Fitting an antibody to a polar patch on Pit-1

A surface rich in glutamine, asparagine and arginine is awkward to bind, because water already satisfies those side chains. An antibody has to replace the hydrogen bonds it displaces and still bury enough surface to make the exchange worthwhile. That is the problem posed by this site on the POU-specific domain of human pituitary-specific positive transcription factor 1, or Pit-1. All structures and mutation effects described here are computed predictions, not measurements.

The target sequence is: MDSPEIRELEKFANEFKVRRIKLGYTQTNVGEALAAVHGSEFSQTTICRFENLQLSFKNACKLKAILSKWLEEAE

The starting antibody Fv is: VH: QVQLVQSGAEVKKPGASVKVSCKASGYTDDGDIIHWVRQAPGQGLEWMGYILLDDGRTKYNEKFKGKATMTSDTSASTAYMELSSLRSDDTAVYYCARENQDESSGMSYWGQGTTVTVSS VL: DIVMTQSPSTLSASVGDRVTITCKASQSVDGYLAWYQQKPGKAPKLLISDGKKLASGVPSRFSGSGSGTEFTLTISSLQPDDFATYFCQQSGTPVYTFGQGTKLEIK

Here is the predicted structure of the unmutated complex.
């Protein structure tokens, strides 16, 4: 289903991937950094699935908020 | 324990369509990825695409765009794949497979397969 | 699409042998590679995830290694139950691809 919320999620995922790579972070680096703060539920596979839009909408929205904050702090 | 049960074998004539179902049981979360994989007789595995059961988002292998349509019924934990304009080279076993989004990659659970035979 | 090439296409071996199957990707898939075992008339079975992680219930004689573009599946001491066809599969991109398969036959 193509909704404004899914389109916004897609836009953020693409932007996050570009900015993560520009900052020199692998998906593993991000997963490990988030696991240290938010618990072991954050893995490299979780980041991969987020970037590929393969998470449930609920989980993707939760992760988007966390990744947005992480990105601000890293930059 | 997750189980995937597919609908039964189908024999179709060229030009017809077929809809294969894949019911997930033991499911406790909305987040898993359901893949469709085909295997023609004596051939290897060919990835067709996936659908997310929670909101119906899909990704297709370009080869199967226009041939396959994947849909879902989230309340029934069921994925569907419809093949249109069947030809004899669509004869194959069609598998559904579940990949968990918050675990290691890989299709951990597979349906038993649905044989679709297209013959005149 | 990322092309996954397995070698050898067919492998003959005896019970007790160590065997290695190689999977090569046309471009990096990082560590997002799975190995499957398939016996005739049956659905594939996941053996290895993420290049090296053993799936639940899979015997420890199976192991995976590699990253990027080259991966190996090793069976340290073949058992009669291990004669089957093996497939690798990448999931590093939203478009997944399988290798062509390796048939492991009794010698």

Numbering runs sequentially along each chain. Antibody residues are marked HC for heavy chain or LC for light chain, and unmarked residues belong to the target.

In the starting model, HC I33, HC Y50, HC L52 and LC Y96 gather around Q54 in a target loop. The third HC binding loop meets R49 on the adjacent helix, while LC Y32 reaches Q27, Q44 and C48. Each variant is built on the current lead, the best design so far, beginning with this one.

The first variant combines HC E99T, HC G106T, LC G31D and LC A55Q. Of the original residues, only HC E99 has a steady contact, lying against R49 and forming a salt bridge. The set has essentially no effect on predicted binding and is not kept. HC T99 only grazes R49, LC D31 brushes Q44, and LC Y32 gains a hydrogen bond to Q44. The salt bridge may be dispensable, or its loss may be offset.

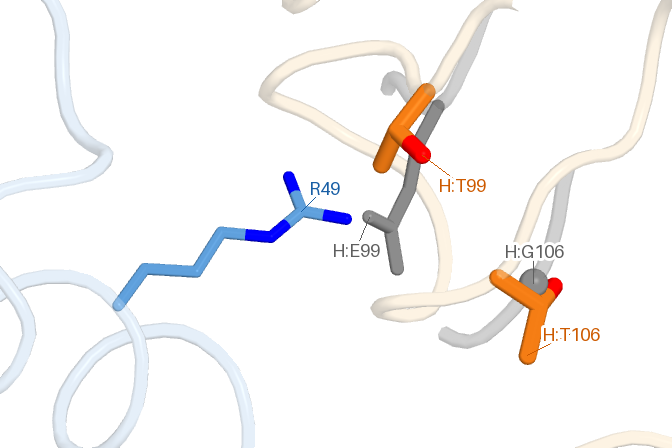
HC E99T and HC G106T are shown with target R49, with old side chains in gray, new ones in orange and target residues in blue. Here and below, any dashes link polar atoms that lie close in one sampled model; the text follows the consensus of the predictions, so the two can differ.

HC Q101G removes a side chain that rests on L55 and hydrogen-bonds to the S56 backbone, at a position whose own backbone bonds to R49. This is a large loss for predicted binding, and the lead stands. The model finds no reliable placement for the antibody. Glutamine probably helps fasten its loop to the target, and glycine may also make that loop floppier.

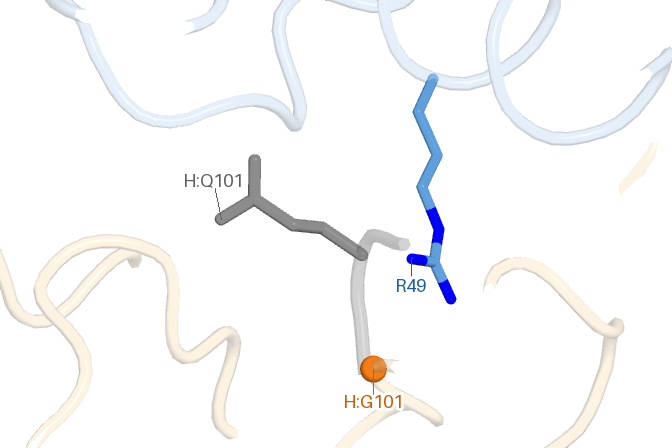
HC Q101G is shown with target R49, with the old binder overlaid on the new pose.

Next come HC D30T, HC S104N, LC P94N and LC Y96I. The two original HC residues lightly touch S56 and R49, respectively, while LC P94 sits against N52 and LC Y96 hydrogen-bonds to Q54. Relative to the current lead, the set greatly weakens the modelled association and is dropped. The new contacts are too uncertain to read. Losing a rigid proline or the tyrosine hydroxyl could matter, but no mutation is isolated.

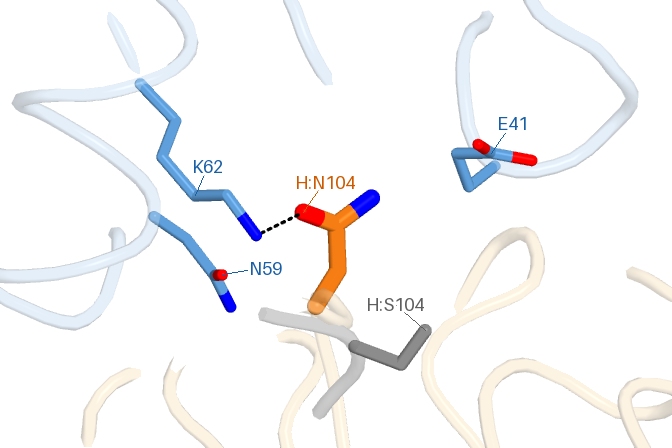
HC S104N is shown with target E41, N59 and K62, with the old binder overlaid on the new pose.

Another variant carries HC D32E, HC E99D, HC Q101E and LC G31N. It alters the salt bridge partner of R49, the glutamine lying on L55, and two residues without steady contacts. This mutant should bind about as well as the current lead, which stays. HC D99 keeps the salt bridge, but HC E101 retains only its backbone bond to R49. LC N31 and HC S104 gain hydrogen bonds to Q44, while others, including that from LC Y96 to Q54, disappear. Gains and losses plausibly cancel.

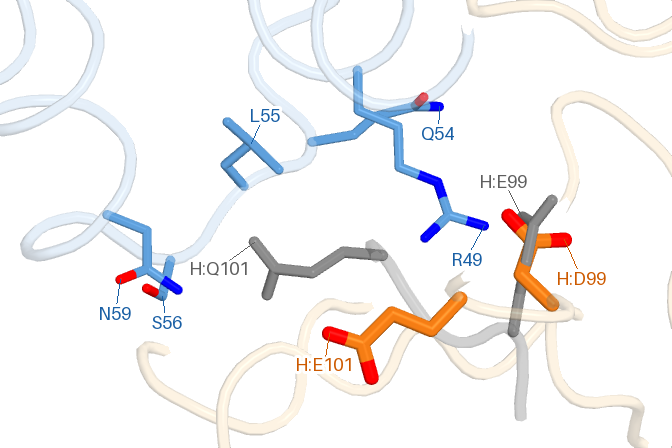
HC Q101E and HC E99D are shown with target R49, Q54, L55, S56 and N59.

HC E103L replaces a glutamate that only skims T45 and R49. What it produces is much weaker predicted binding, so glutamate stays. No dependable pose emerges, and such faint original contacts do not explain the loss. Perhaps the negative charge complements R49 from a distance, or the residue supports the loop's shape.

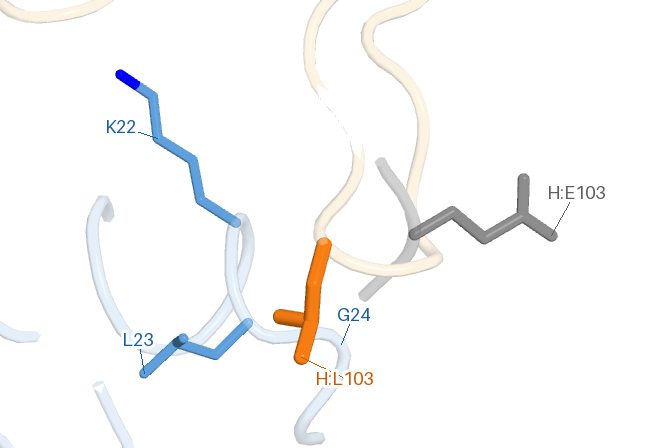
HC E103L is shown with target K22, L23 and G24, with the old binder overlaid on the new pose.

HC I33Q, HC G56W, HC Q101F and LC Y32H arrive together. In the lead, HC I33 contacts Q54, HC G56 grazes M1, HC Q101 engages R49, L55 and S56, and LC Y32 spans Q27, Q44 and C48. The combination probably weakens predicted binding and is set aside. With an uncertain pose and several contact points altered, the cause cannot be assigned.

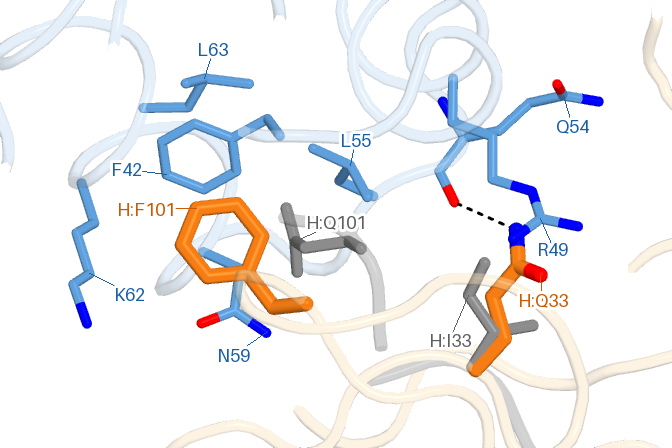
HC Q101F and HC I33Q are shown with target residues including R49, Q54, L55 and N59, with the old binder overlaid on the new pose.

HC D102S exchanges an aspartate at the fringe of R49 for a small, neutral serine. It is a gain for predicted binding and becomes the current lead. Serine has just as little contact with R49, but HC Q101 adds a hydrogen bond to S56, and HC Y50 adds one to the N52 backbone. The benefit looks indirect, perhaps arising from how the loop settles.

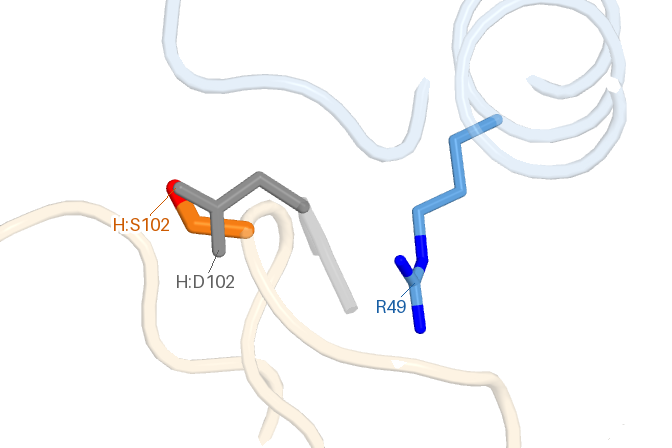
HC D102S is shown with target R49.

On that background come HC I33L, HC Q101G, LC G31N and LC G92S. HC I33 lies against Q54, HC Q101 now reaches R49, L55, S56 and N59, and neither LC glycine has a steady partner. Relative to the current lead, the predicted association weakens, and the set is discarded. HC L33 still meets Q54, LC N31 bonds to Q44, and LC S92 brushes C48 and N52. HC G101 keeps only the backbone bond to R49 and, given its earlier showing alone, is the likeliest cause.

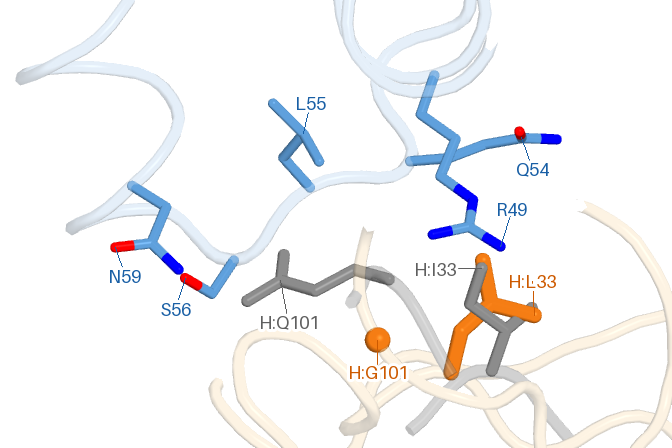
HC Q101G and HC I33L are shown with target R49, Q54, L55, S56 and N59.

The next variant joins HC I33L, HC L52F, HC D55E and LC G31N. Beforehand, HC I33 and HC L52 flank Q54, HC D55 rests on M1, and LC G31 has no lasting contact. This mutant should bind more avidly than the current lead, and all four mutations carry forward. HC L33 stays on Q54, HC F52 covers both Q54 and L55, and LC N31 hydrogen-bonds to Q44. HC E55 extends to S56 and F57, taking over a bond to the F57 backbone from HC D54. A broader ring and a longer acidic side chain may fit the target loop better, though the credit belongs to the group.

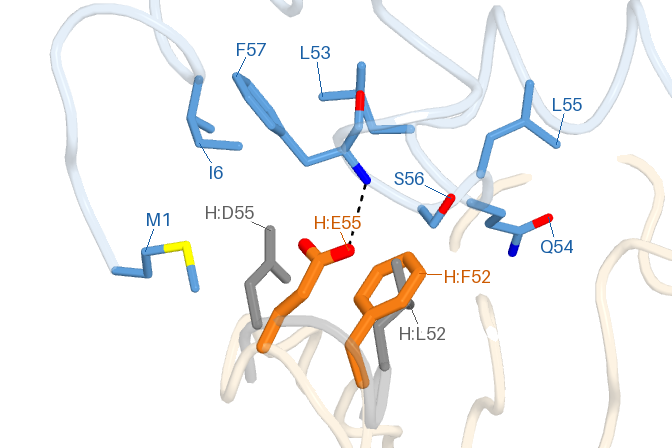
HC D55E and HC L52F are shown with target residues including M1, Q54, L55, S56 and F57.

LC D50L puts leucine in place of an aspartate in marginal contact with T45. The result is weaker predicted binding, and aspartate is retained. Leucine makes no more of T45, while hydrogen bonds to S56 from HC D30 and HC Q101 give way to other contacts. The local contact explains little, though a greasy side chain left with almost nothing to cover may be unfavorable.

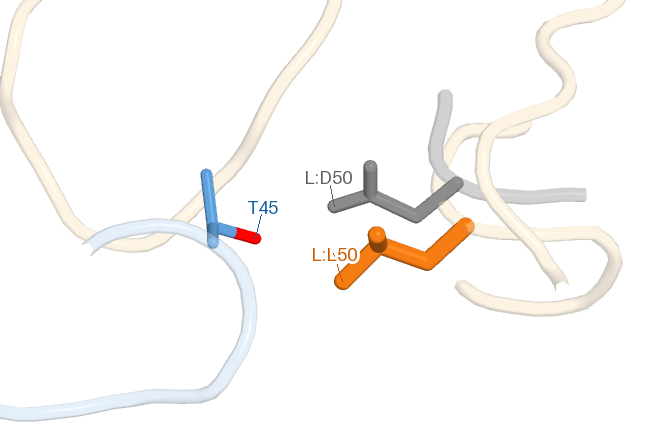
LC D50L is shown with target T45.

HC R57Y, HC N100Y, LC D30Q and LC P94T follow. HC R57 lies on I6 and hydrogen-bonds to the L53 and L55 backbone, and the HC N100 backbone bonds to R49. LC D30 skims Q27 and Q44, and LC P94 meets N52. The set sharply weakens predicted binding, yields no trustworthy pose and is dropped. Tyrosine cannot reproduce arginine's fan of hydrogen bond donors, which is one possible cause among several.

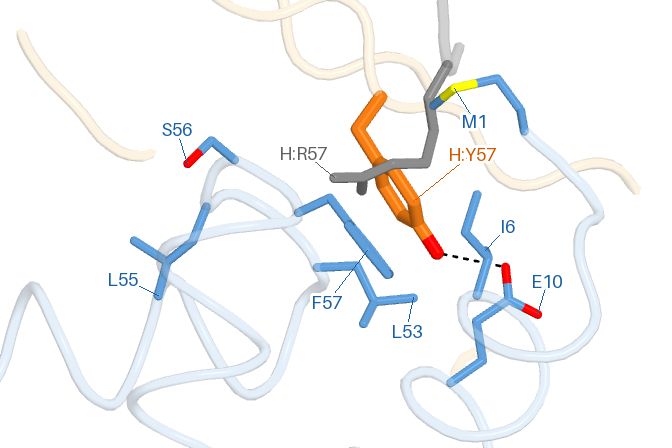
HC R57Y is shown with target residues including I6, E10, L53 and L55.

Another combination is HC Q101G, HC S105L, LC A55Q and LC P94A. It removes the glutamine spanning L55, S56 and N59, a serine grazing R49, an alanine without steady contact and the proline on N52. The combination is predicted to be about binding-neutral, so the lead is unchanged. HC G101 keeps its backbone bond to R49, LC A94 still meets N52, and HC L105 lies across T45, C48 and R49. That new packing might compensate for the missing glutamine.

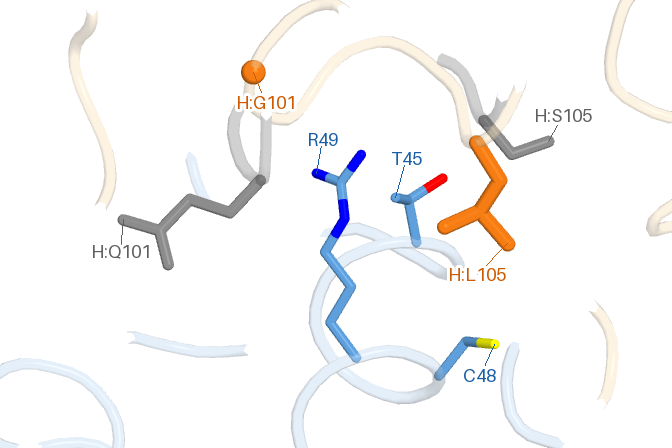
HC Q101G and HC S105L are shown with target T45, C48 and R49, with the old binder overlaid on the new pose.

HC Q101G is then made alone, removing the same side chain from L55, S56 and N59. Relative to the current lead, it weakens the computed association, and glutamine stays. Glycine preserves its backbone bond to R49, but HC N100 and HC E103 lose theirs as HC S104 gains one. The side chain seems to both grip the target and organize its own loop, and something in the preceding combination apparently covers for its absence.

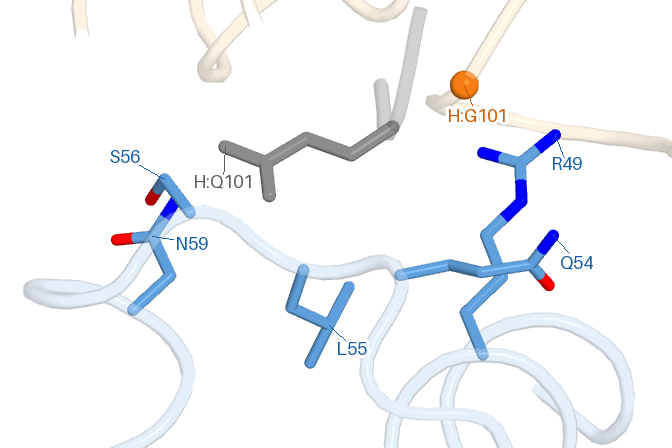
HC Q101G is shown with target R49, Q54, L55, S56 and N59.

HC S104Q lengthens a residue that only just reaches R49. The mutant should bind much as the current lead does, and it is not adopted. Glutamine remains at the edge of R49. The HC E99 salt bridge is among the contacts that vanish, again suggesting that it is not essential.

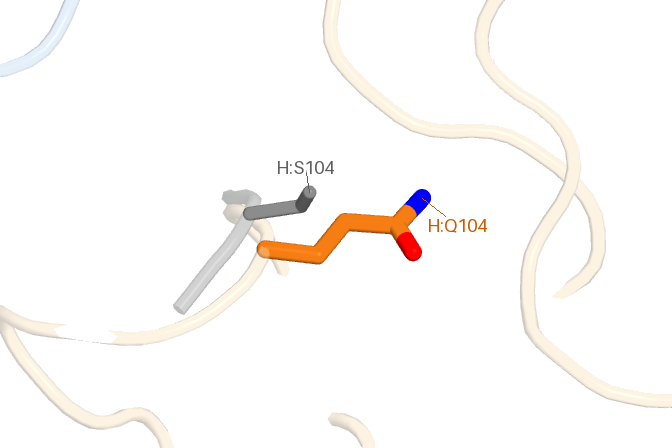
HC S104Q is shown, with no target residue near enough to draw.

HC L33I restores the starting residue where leucine rests against Q54. What it produces is essentially unaltered predicted binding, so leucine remains. Isoleucine contacts Q54 too, and either branched hydrocarbon seems adequate. The earlier gain from the set containing HC I33L therefore probably owes more to its other members.

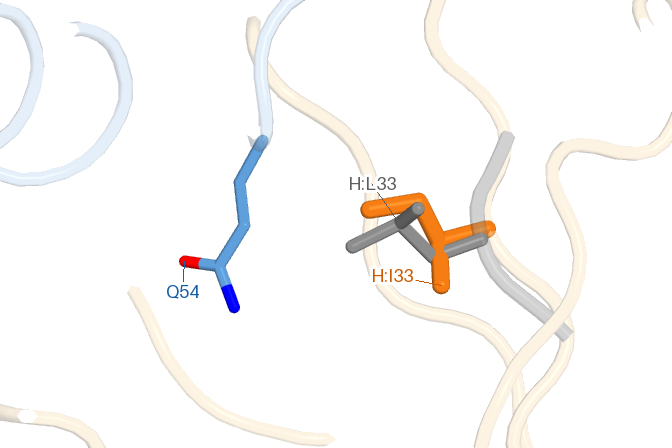
HC L33I is shown with target Q54.

HC S105L, on its own, replaces the serine that grazes R49. It improves predicted binding and becomes the current lead. Leucine settles against T45 and R49, although LC Y32 loses its bond to the Q44 backbone. Threonine has a methyl group and arginine a hydrocarbon stem, so leucine probably finds nonpolar surface to bury on these polar residues. This also supports the idea that it offsets HC Q101G in their shared variant.

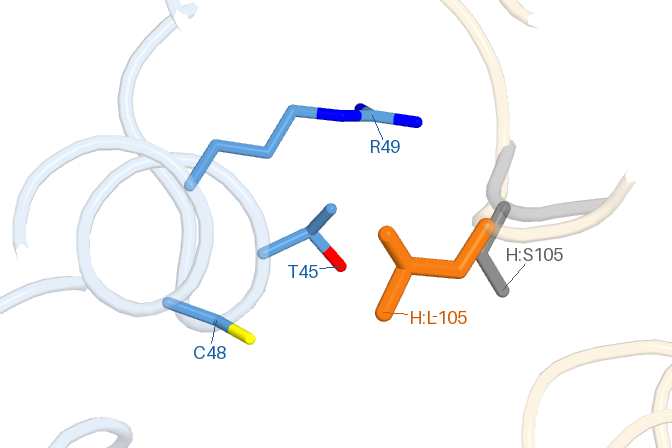
HC S105L is shown with target T45, C48 and R49.

That variant is the best design overall, with far better predicted binding than the start and a confidently modelled interface. It carries HC I33L, HC L52F, HC D55E, HC D102S, HC S105L and LC G31N.

Its sequence is: VH: QVQLVQSGAEVKKPGASVKVSCKASGYTDDGDLIHWVRQAPGQGLEWMGYIFLDEGRTKYNEKFKGKATMTSDTSASTAYMELSSLRSDDTAVYYCARENQSESLGMSYWGQGTTVTVSS VL: DIVMTQSPSTLSASVGDRVTITCKASQSVDNYLAWYQQKPGKAPKLLISDGKKLASGVPSRFSGSGSGTEFTLTISSLQPDDFATYFCQQSGTPVYTFGQGTKLEIK

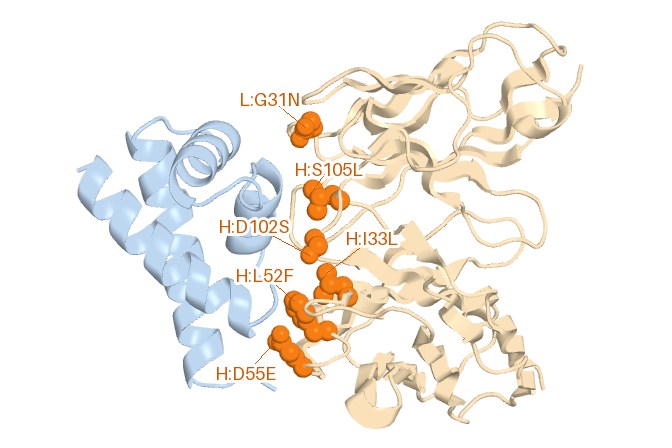
The whole final complex is shown with the target in pale blue, the binder in pale orange and side chains that differ from the start as orange spheres.

For this target, the predictions favor hydrogen bonds backed by packing against polar side chains. Single mutations give the clearest evidence: glutamine at HC 101 to span L55, S56 and N59, leucine at HC 105 to cover T45 and R49, and serine over aspartate at HC 102. R49 is held largely by that loop's backbone, and its salt bridge appears less important.

With less direct support, the models favor a branched hydrophobic residue at HC 33 and aromatics at HC 50, HC 52 and LC 96 around Q54. Glutamate at HC 55 and arginine at HC 57 bond to the target's backbone, while asparagine at LC 31 and tyrosine at LC 32 pair with Q44. The predictions argue against glycine at HC 101 and against swapping the acids at HC 103 or LC 50 for leucine. Added hydrophobic bulk seems to pay only where it has target surface to lie on.